The target was the DUF1059 domain-containing protein.

Target sequence: MVRFVRCNALLSLALDASGKGCRYVAKGDSDDDVLKDMSSHLESVHGVDPSGQKETILASTKTHGS

Starting minibinder sequence: MRKMKKILKIIIKLLKILVKITSGKKKKEIEEALNTLEEKEKNGLYKAAKTDAKFVKKALEKMIEKEFSGEEKVIAKAIIKAIEEFEAQ

Modelled complex:
């Protein structure tokens, strides 16, 4: 079972390092893996403190194909 | 909490107006921001909505400079002001 969340479901209109709309997708076999992946991305790419994003990340995480 | 909910609803209402008066790629981008913020409002995720709105403000500032005209600028500036108030909560 693959769980995922898109960065653009969390941060509207945020840009990636190249100046393009961010299309990053965190994937994993568990919600904890997805949370760790997206938390790292939000911090390193967008300068967002991931501690305040846990709830929205989990709420926005979906199962592949649904 | 009451003030944050009220301000976020104002931001959403103004975004809906902006969607109505924009077209093309601009409209799609504003629709995405509207949908994301509206979902957070429905779920009571005001801290996350505050962070999201910060990025919306940055994008609107750029669009005012490069893409928006007359009425679009007026509405976008109103949204930015409402976001700044939201950030202060």
């Amino acid at each position: 079972m693959v769980r995922f969340v898109r960065c653009n479901a969390l941060l509207s209109l945020a840009l990636d390092a190249s100046g393009k709309g961010c299309r990053y997708v965190a994937k994993g076999d568990s919600d904890d893996d997805v949370l760790k992946d997206m938390s790292s991305h939000l911090e390193s790419v967008h300068g967002v403190d991931p501690s305040g994003q846990k709830e929205t990340i989990l709420a926005s995480t979906k199962t592949h194909g649904s | 909490m009451r003030k944050m909910k009220k301000i976020l609803k104002i931001i959403i209402k103004l975004l809906k107006i902006l969607v109505k008066i924009t077209s093309g790629k601009k409209k799609k981008e504003i629709e995405e921001a509207l949908n994301t913020l509206e979902e957070k409002e429905k779920n009571g995720l005001y801290k996350a909505a505050k962070t999201d709105a910060k990025f919306v403000k940055k994008a609107l500032e750029k669009m005012i400079e490069k893409e928006f005209s007359g009425e679009e600028k007026v509405i976008a500036k109103a949204i930015i002001k409402a976001i700044e108030e939201f950030e202060a909560q």

Every structure and every change in binding described here was computed, not measured.

Step 1 introduced F55Q/A59L into the binder's third helix. Computationally, this variant bound far less favorably than the reference, meaning the best design so far, initially the starting sequence. F55 had nestled among target L11, A14, H46 and V48, and A59 against target L13. The variant had no reliable placement on the target, so its contacts were unknown.

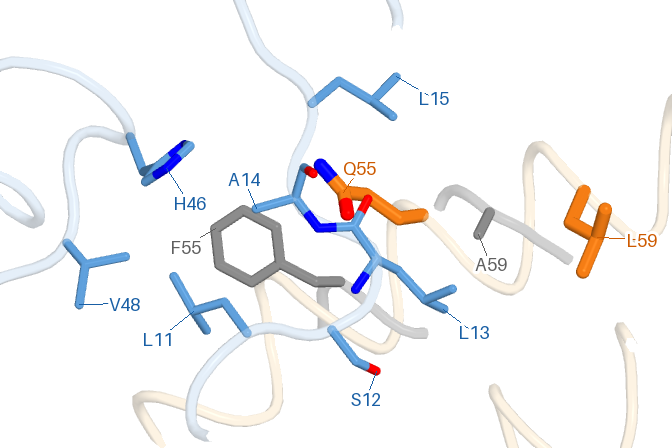
F55Q/A59L near target L11, L13, H46 and V48, with old side chains gray, new ones orange and target residues blue. In every panel, a dashed line is a polar contact in that particular model; the description keeps to bonds found in a majority of the models.

For L45H/F55T, step 2, predicted binding was far lower. The binder's loop residue L45 had rested against target E55 and T56. Both mutations made nonpolar contact residues more polar, and threonine has much less reach than phenylalanine. No dependable complex emerged, and either change could have been responsible.

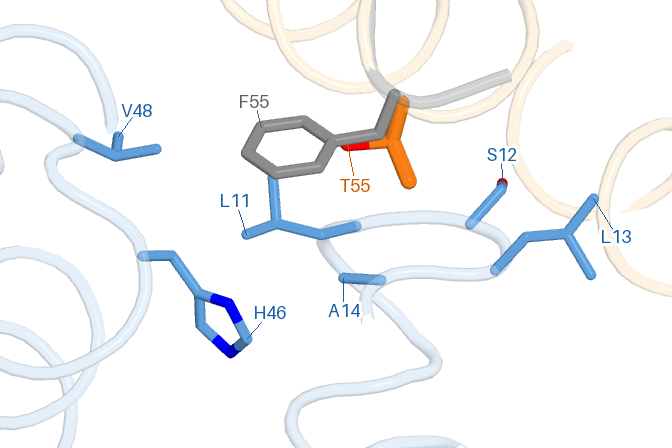
F55T overlaid on the reference pose, near target L11, A14, H46 and V48.

With L45K/D52W in step 3, modelled binding worsened sharply. D52, in the binder's third helix, had hydrogen-bonded to both the backbone and side chain of target S12. Bulky tryptophan lacks aspartate's acceptor oxygens, a plausible cost, but the variant's position was uncertain and the loop had changed too.

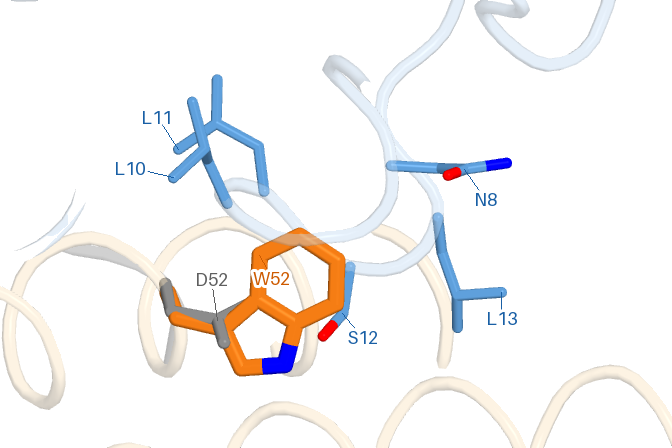
D52W overlaid on the reference pose, near target L10, L11 and S12.

The A59M variant of step 4 was predicted to bind far less tightly than the reference. This mutation alone left the binder without a credible docking position. Alanine's methyl group had met target L13, and there was probably little room for a longer side chain, even a hydrophobic one.

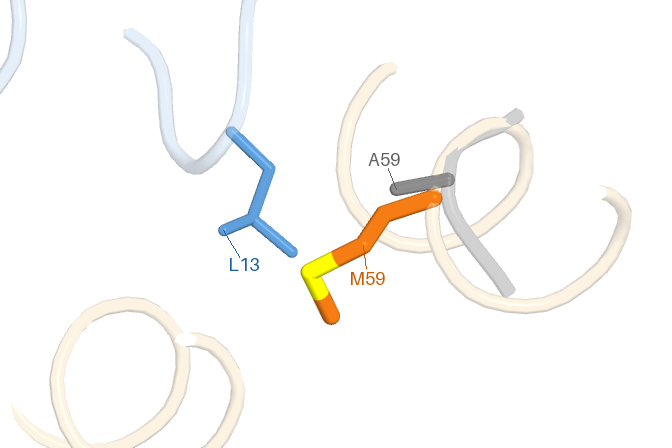
A59M overlaid on the reference pose, beside target L13.

In step 5, the sequence containing A48H bound far more loosely in the prediction. A48, early in the binder's third helix, had lain against target T56. Histidine's contacts could not be established, but its ring may have crowded this close approach.

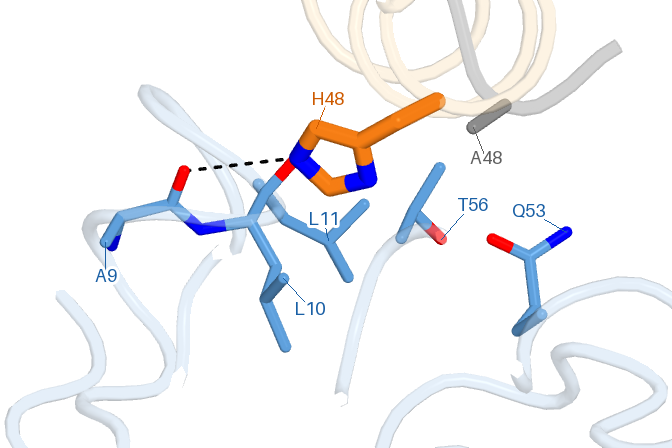
A48H near target L10, Q53 and T56.

Computationally, the binder carrying A48Q/T51N in step 6 compared very unfavorably with the reference. Binder T51 had touched target V48 and hydrogen-bonded to target Q53. Asparagine lacks threonine's methyl group, while glutamine again enlarged position 48. With no trustworthy structure, either explanation remained possible.

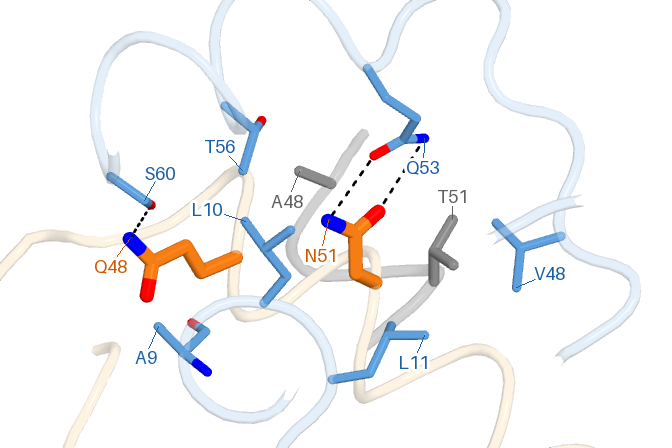
A48Q/T51N near target V48, Q53 and T56.

For L45H/A59L, step 7, computed binding was much lower, and the binding geometry was unresolved. The mutations replaced the binder's contacts with target E55 and T56 at one site and L13 at the other. Crowding at position 59 would agree with step 4, although leucine was never tested there alone.

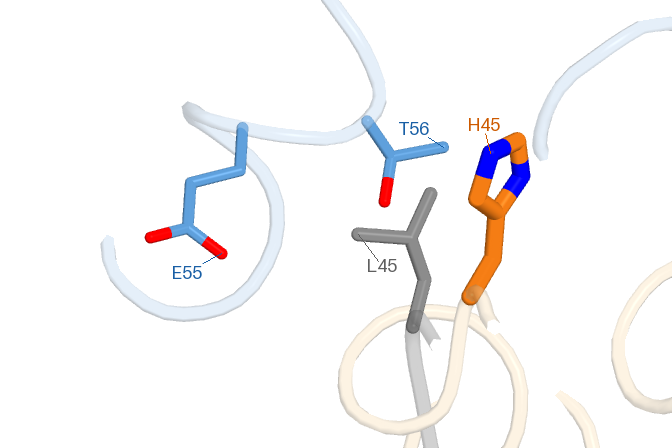
L45H beside target E55 and T56.

Predicted binding with E29V/D52M, step 8, worsened greatly. E29, in the binder's second helix, had leaned on target L13. Valine might seem suited to that neighbor, but methionine at 52 also removed the carboxylate that bonded to target S12. The complex could not be modelled with confidence, and the two effects were inseparable.

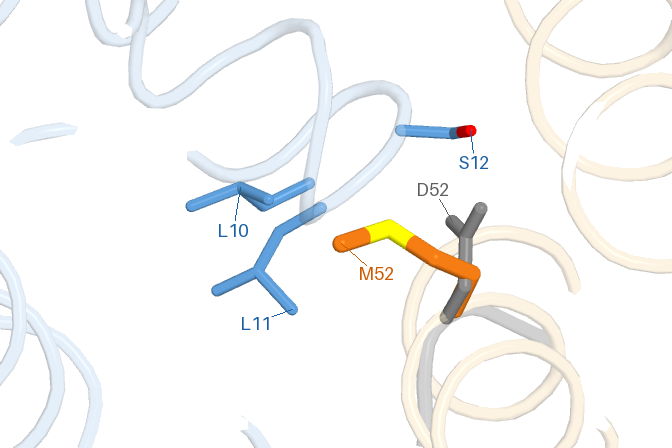
D52M overlaid on the reference pose, near target L10, L11 and S12.

The K40M/V56I variant of step 9 was predicted to bind far more tightly than the reference. In the binder's second helix, K40's hydrogen bond to the backbone of target L10 gave way to methionine packing against that residue. In the third helix, V56 had only grazed target S12, whereas isoleucine, one carbon larger, settled against it. Better packing probably helped, though neither mutation was tested alone. Both were carried forward in the new reference.

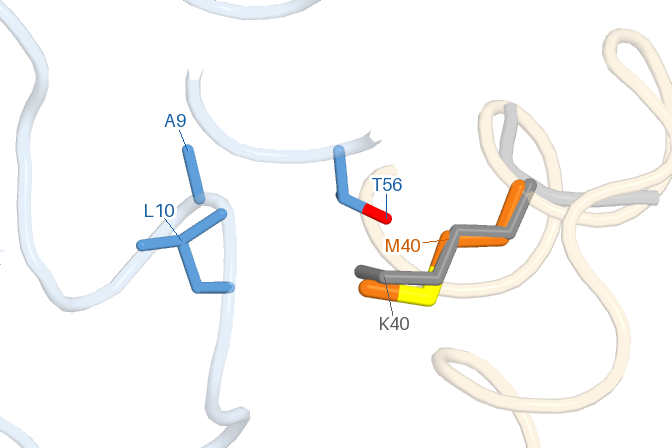
K40M near target A9, L10 and T56.

In step 10, the sequence containing T36N bound more tightly in the model. Like threonine, this second-helix asparagine hydrogen-bonded to the backbone of target N8 and contacted target A9, but it added a hydrogen bond to target S12. An amide can both donate and accept, and the extra bond apparently outweighed a lost contact between binder A33 and target L13. T36N joined the reference.

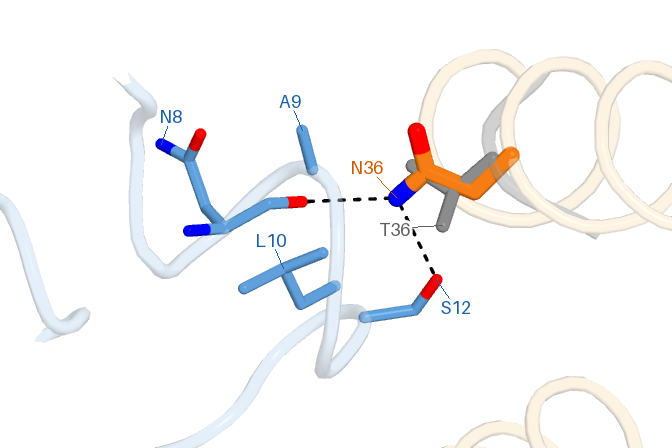
T36N near target N8, A9 and S12.

Computationally, the binder carrying T51W/F55L in step 11 bound much less favorably than the reference and had no convincing placement. Both original residues had touched target V48. Tryptophan may have been too large and sacrificed the hydrogen bond to target Q53, while leucine may have underfilled the phenylalanine's site.

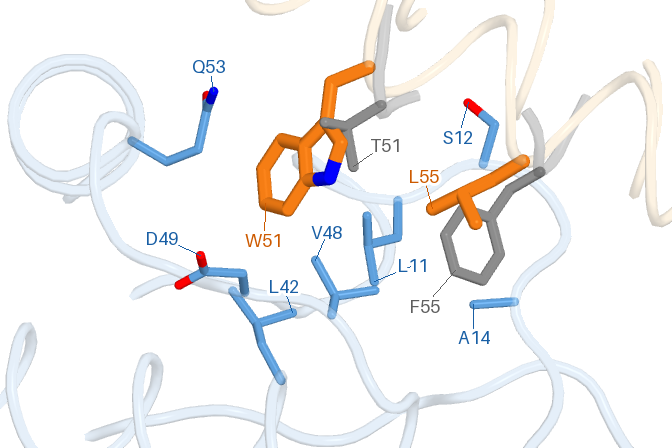
T51W/F55L near target L11, A14, V48 and Q53.

For D52S/I56V, step 12, predicted binding was far lower. Serine kept the hydrogen bonds to target S12 and added one to the backbone of target L10, while valine only brushed target S12 and L13. Binder E32 also gained a hydrogen bond to target N8, and binder A33 again met target L13. Added contacts thus did not ensure a better design. Looser packing at 56, loss of the charge at 52, or both may have mattered more.

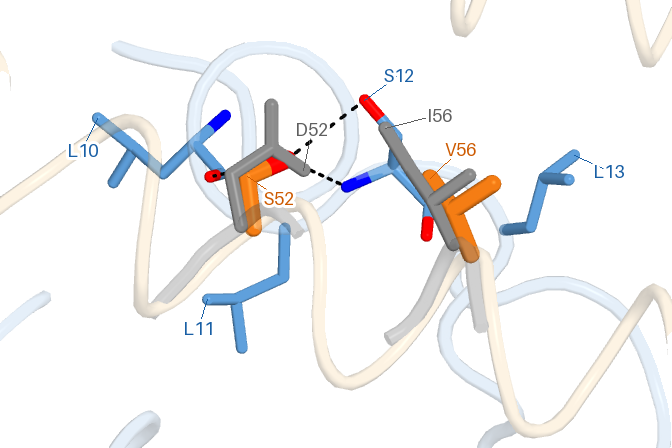
D52S/I56V near target L10, S12 and L13.

With E32L/A48G in step 13, modelled binding improved. In the second helix, E32 had skimmed target S12, and leucine only lightly touched target N8, S12 and L13. Glycine exchanged alanine's packing against target T56 for glancing contact with Q53 and T56. These direct contacts hardly explained the gain, but binder L45, T51 and D52 gained packing against target A59, Q53 and L10, respectively. The binder may have settled closer, though neither mutation could be credited alone. Both entered the reference.

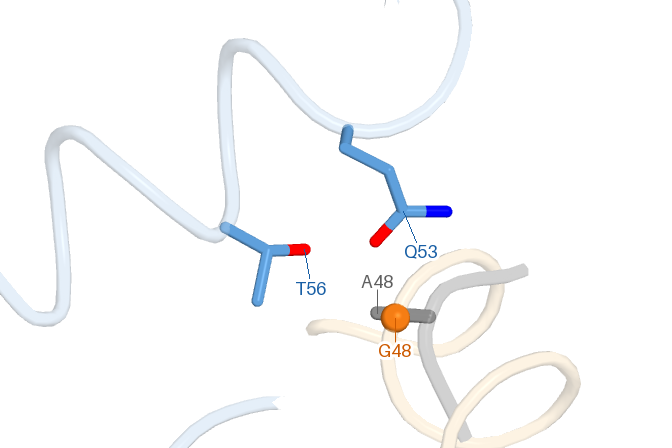
A48G beside target Q53 and T56.

The I56H variant of step 14 was predicted to bind less tightly than the reference. Histidine replaced packing against target S12 with a hydrogen bond and reached target L13. Binder L32 and N36 gained packing against S12, as did binder A33 against L13. However, N36 lost its hydrogen bond to S12, and binder E29 lost contact with L13. The polar ring may have disturbed a better arrangement, and I56 stayed.

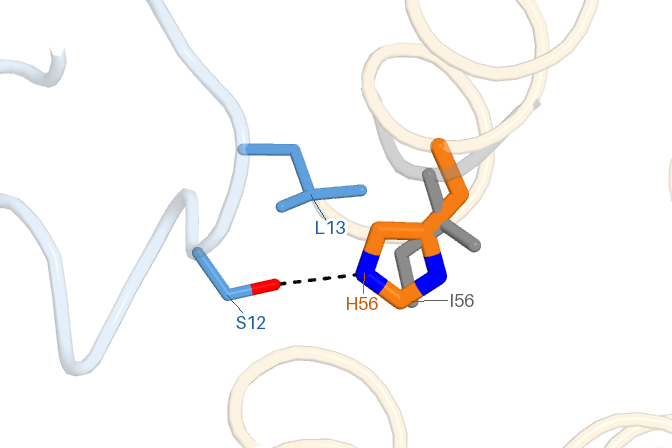
I56H beside target S12 and L13.

In step 15, the sequence containing A33Q/F55L bound far more loosely in the prediction, with no well-defined complex. Second-helix A33 had scarcely reached target S12. Glutamine added bulk there, while leucine again removed the aromatic ring at 55, and either could have hurt.

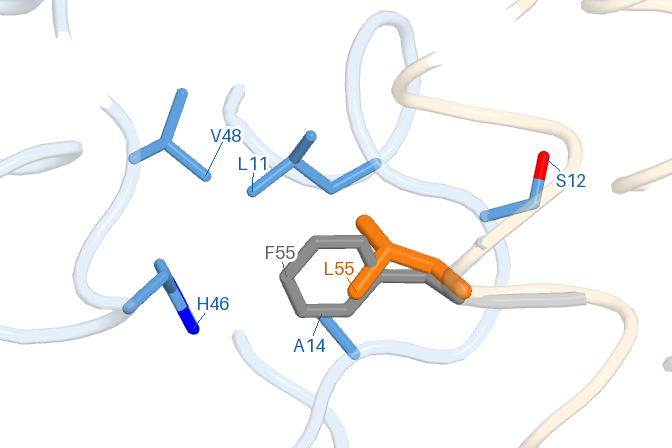
F55L overlaid on the reference pose, near target L11, A14, H46 and V48.

Computationally, the binder carrying F55M in step 16 bound less favorably than the reference. Methionine retained contact with target L11 but lost target A14, H46 and V48. This isolated change suggested that the broad ring spanned the patch in a way a flexible hydrophobic chain could not, so F55 remained.

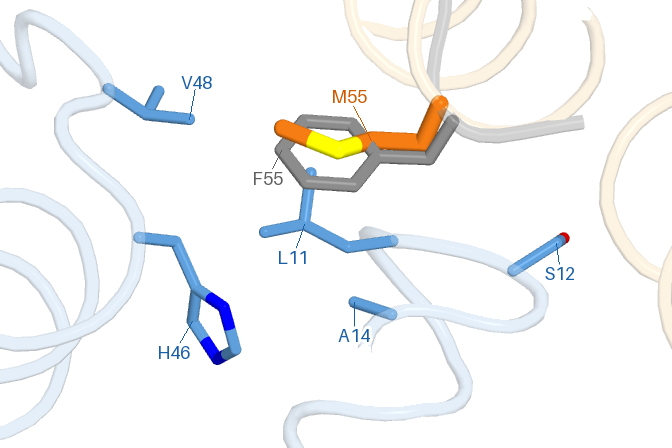
F55M near target L11, A14, H46 and V48.

The best design was the reference from step 13, carrying E32L/T36N/K40M/A48G/V56I. It was predicted to bind far better than the starting sequence, with a confidently modelled interface.

Final sequence: MRKMKKILKIIIKLLKILVKITSGKKKKEIELALNNLEEMEKNGLYKGAKTDAKFIKKALEKMIEKEFSGEEKVIAKAIIKAIEEFEAQ

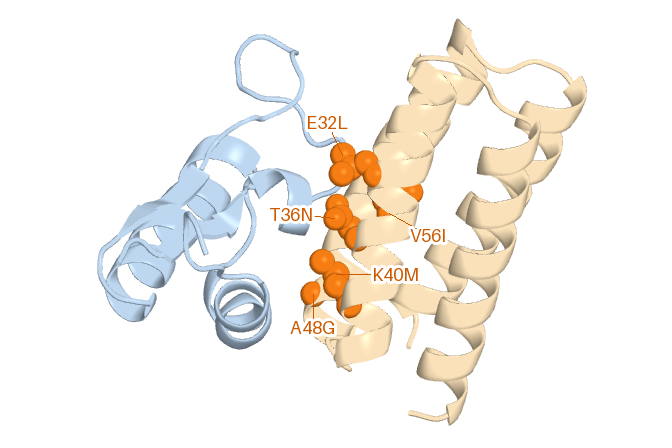
The final complex, with the target pale blue, the binder pale orange and side chains that differ from the start as orange spheres.

Taken together, the predictions favored a binder that supplied hydrogen-bond partners to target S12 and surrounded them with close packing. Binder N36 and D52 provided those polar groups, with N36 also bonding to the backbone of target N8. Nonpolar M40 and I56, favored as a pair, covered target L10 and S12. Aromatic F55 spanned target L11, A14, H46 and V48, and the compact, polar T51 bridged target V48 and Q53. Hydrophobic L45 lay along target E55, T56 and A59, while binder E29 and A59 met target L13.

The predictions also favored small side chains at binder positions 48 and 59: glycine at 48, introduced alongside L32, and alanine at 59. They argued against enlarging either site, removing the ring at 55 or placing histidine at 56. Replacing E29, L45, T51 or D52 also fared poorly, although that evidence came only from paired mutations.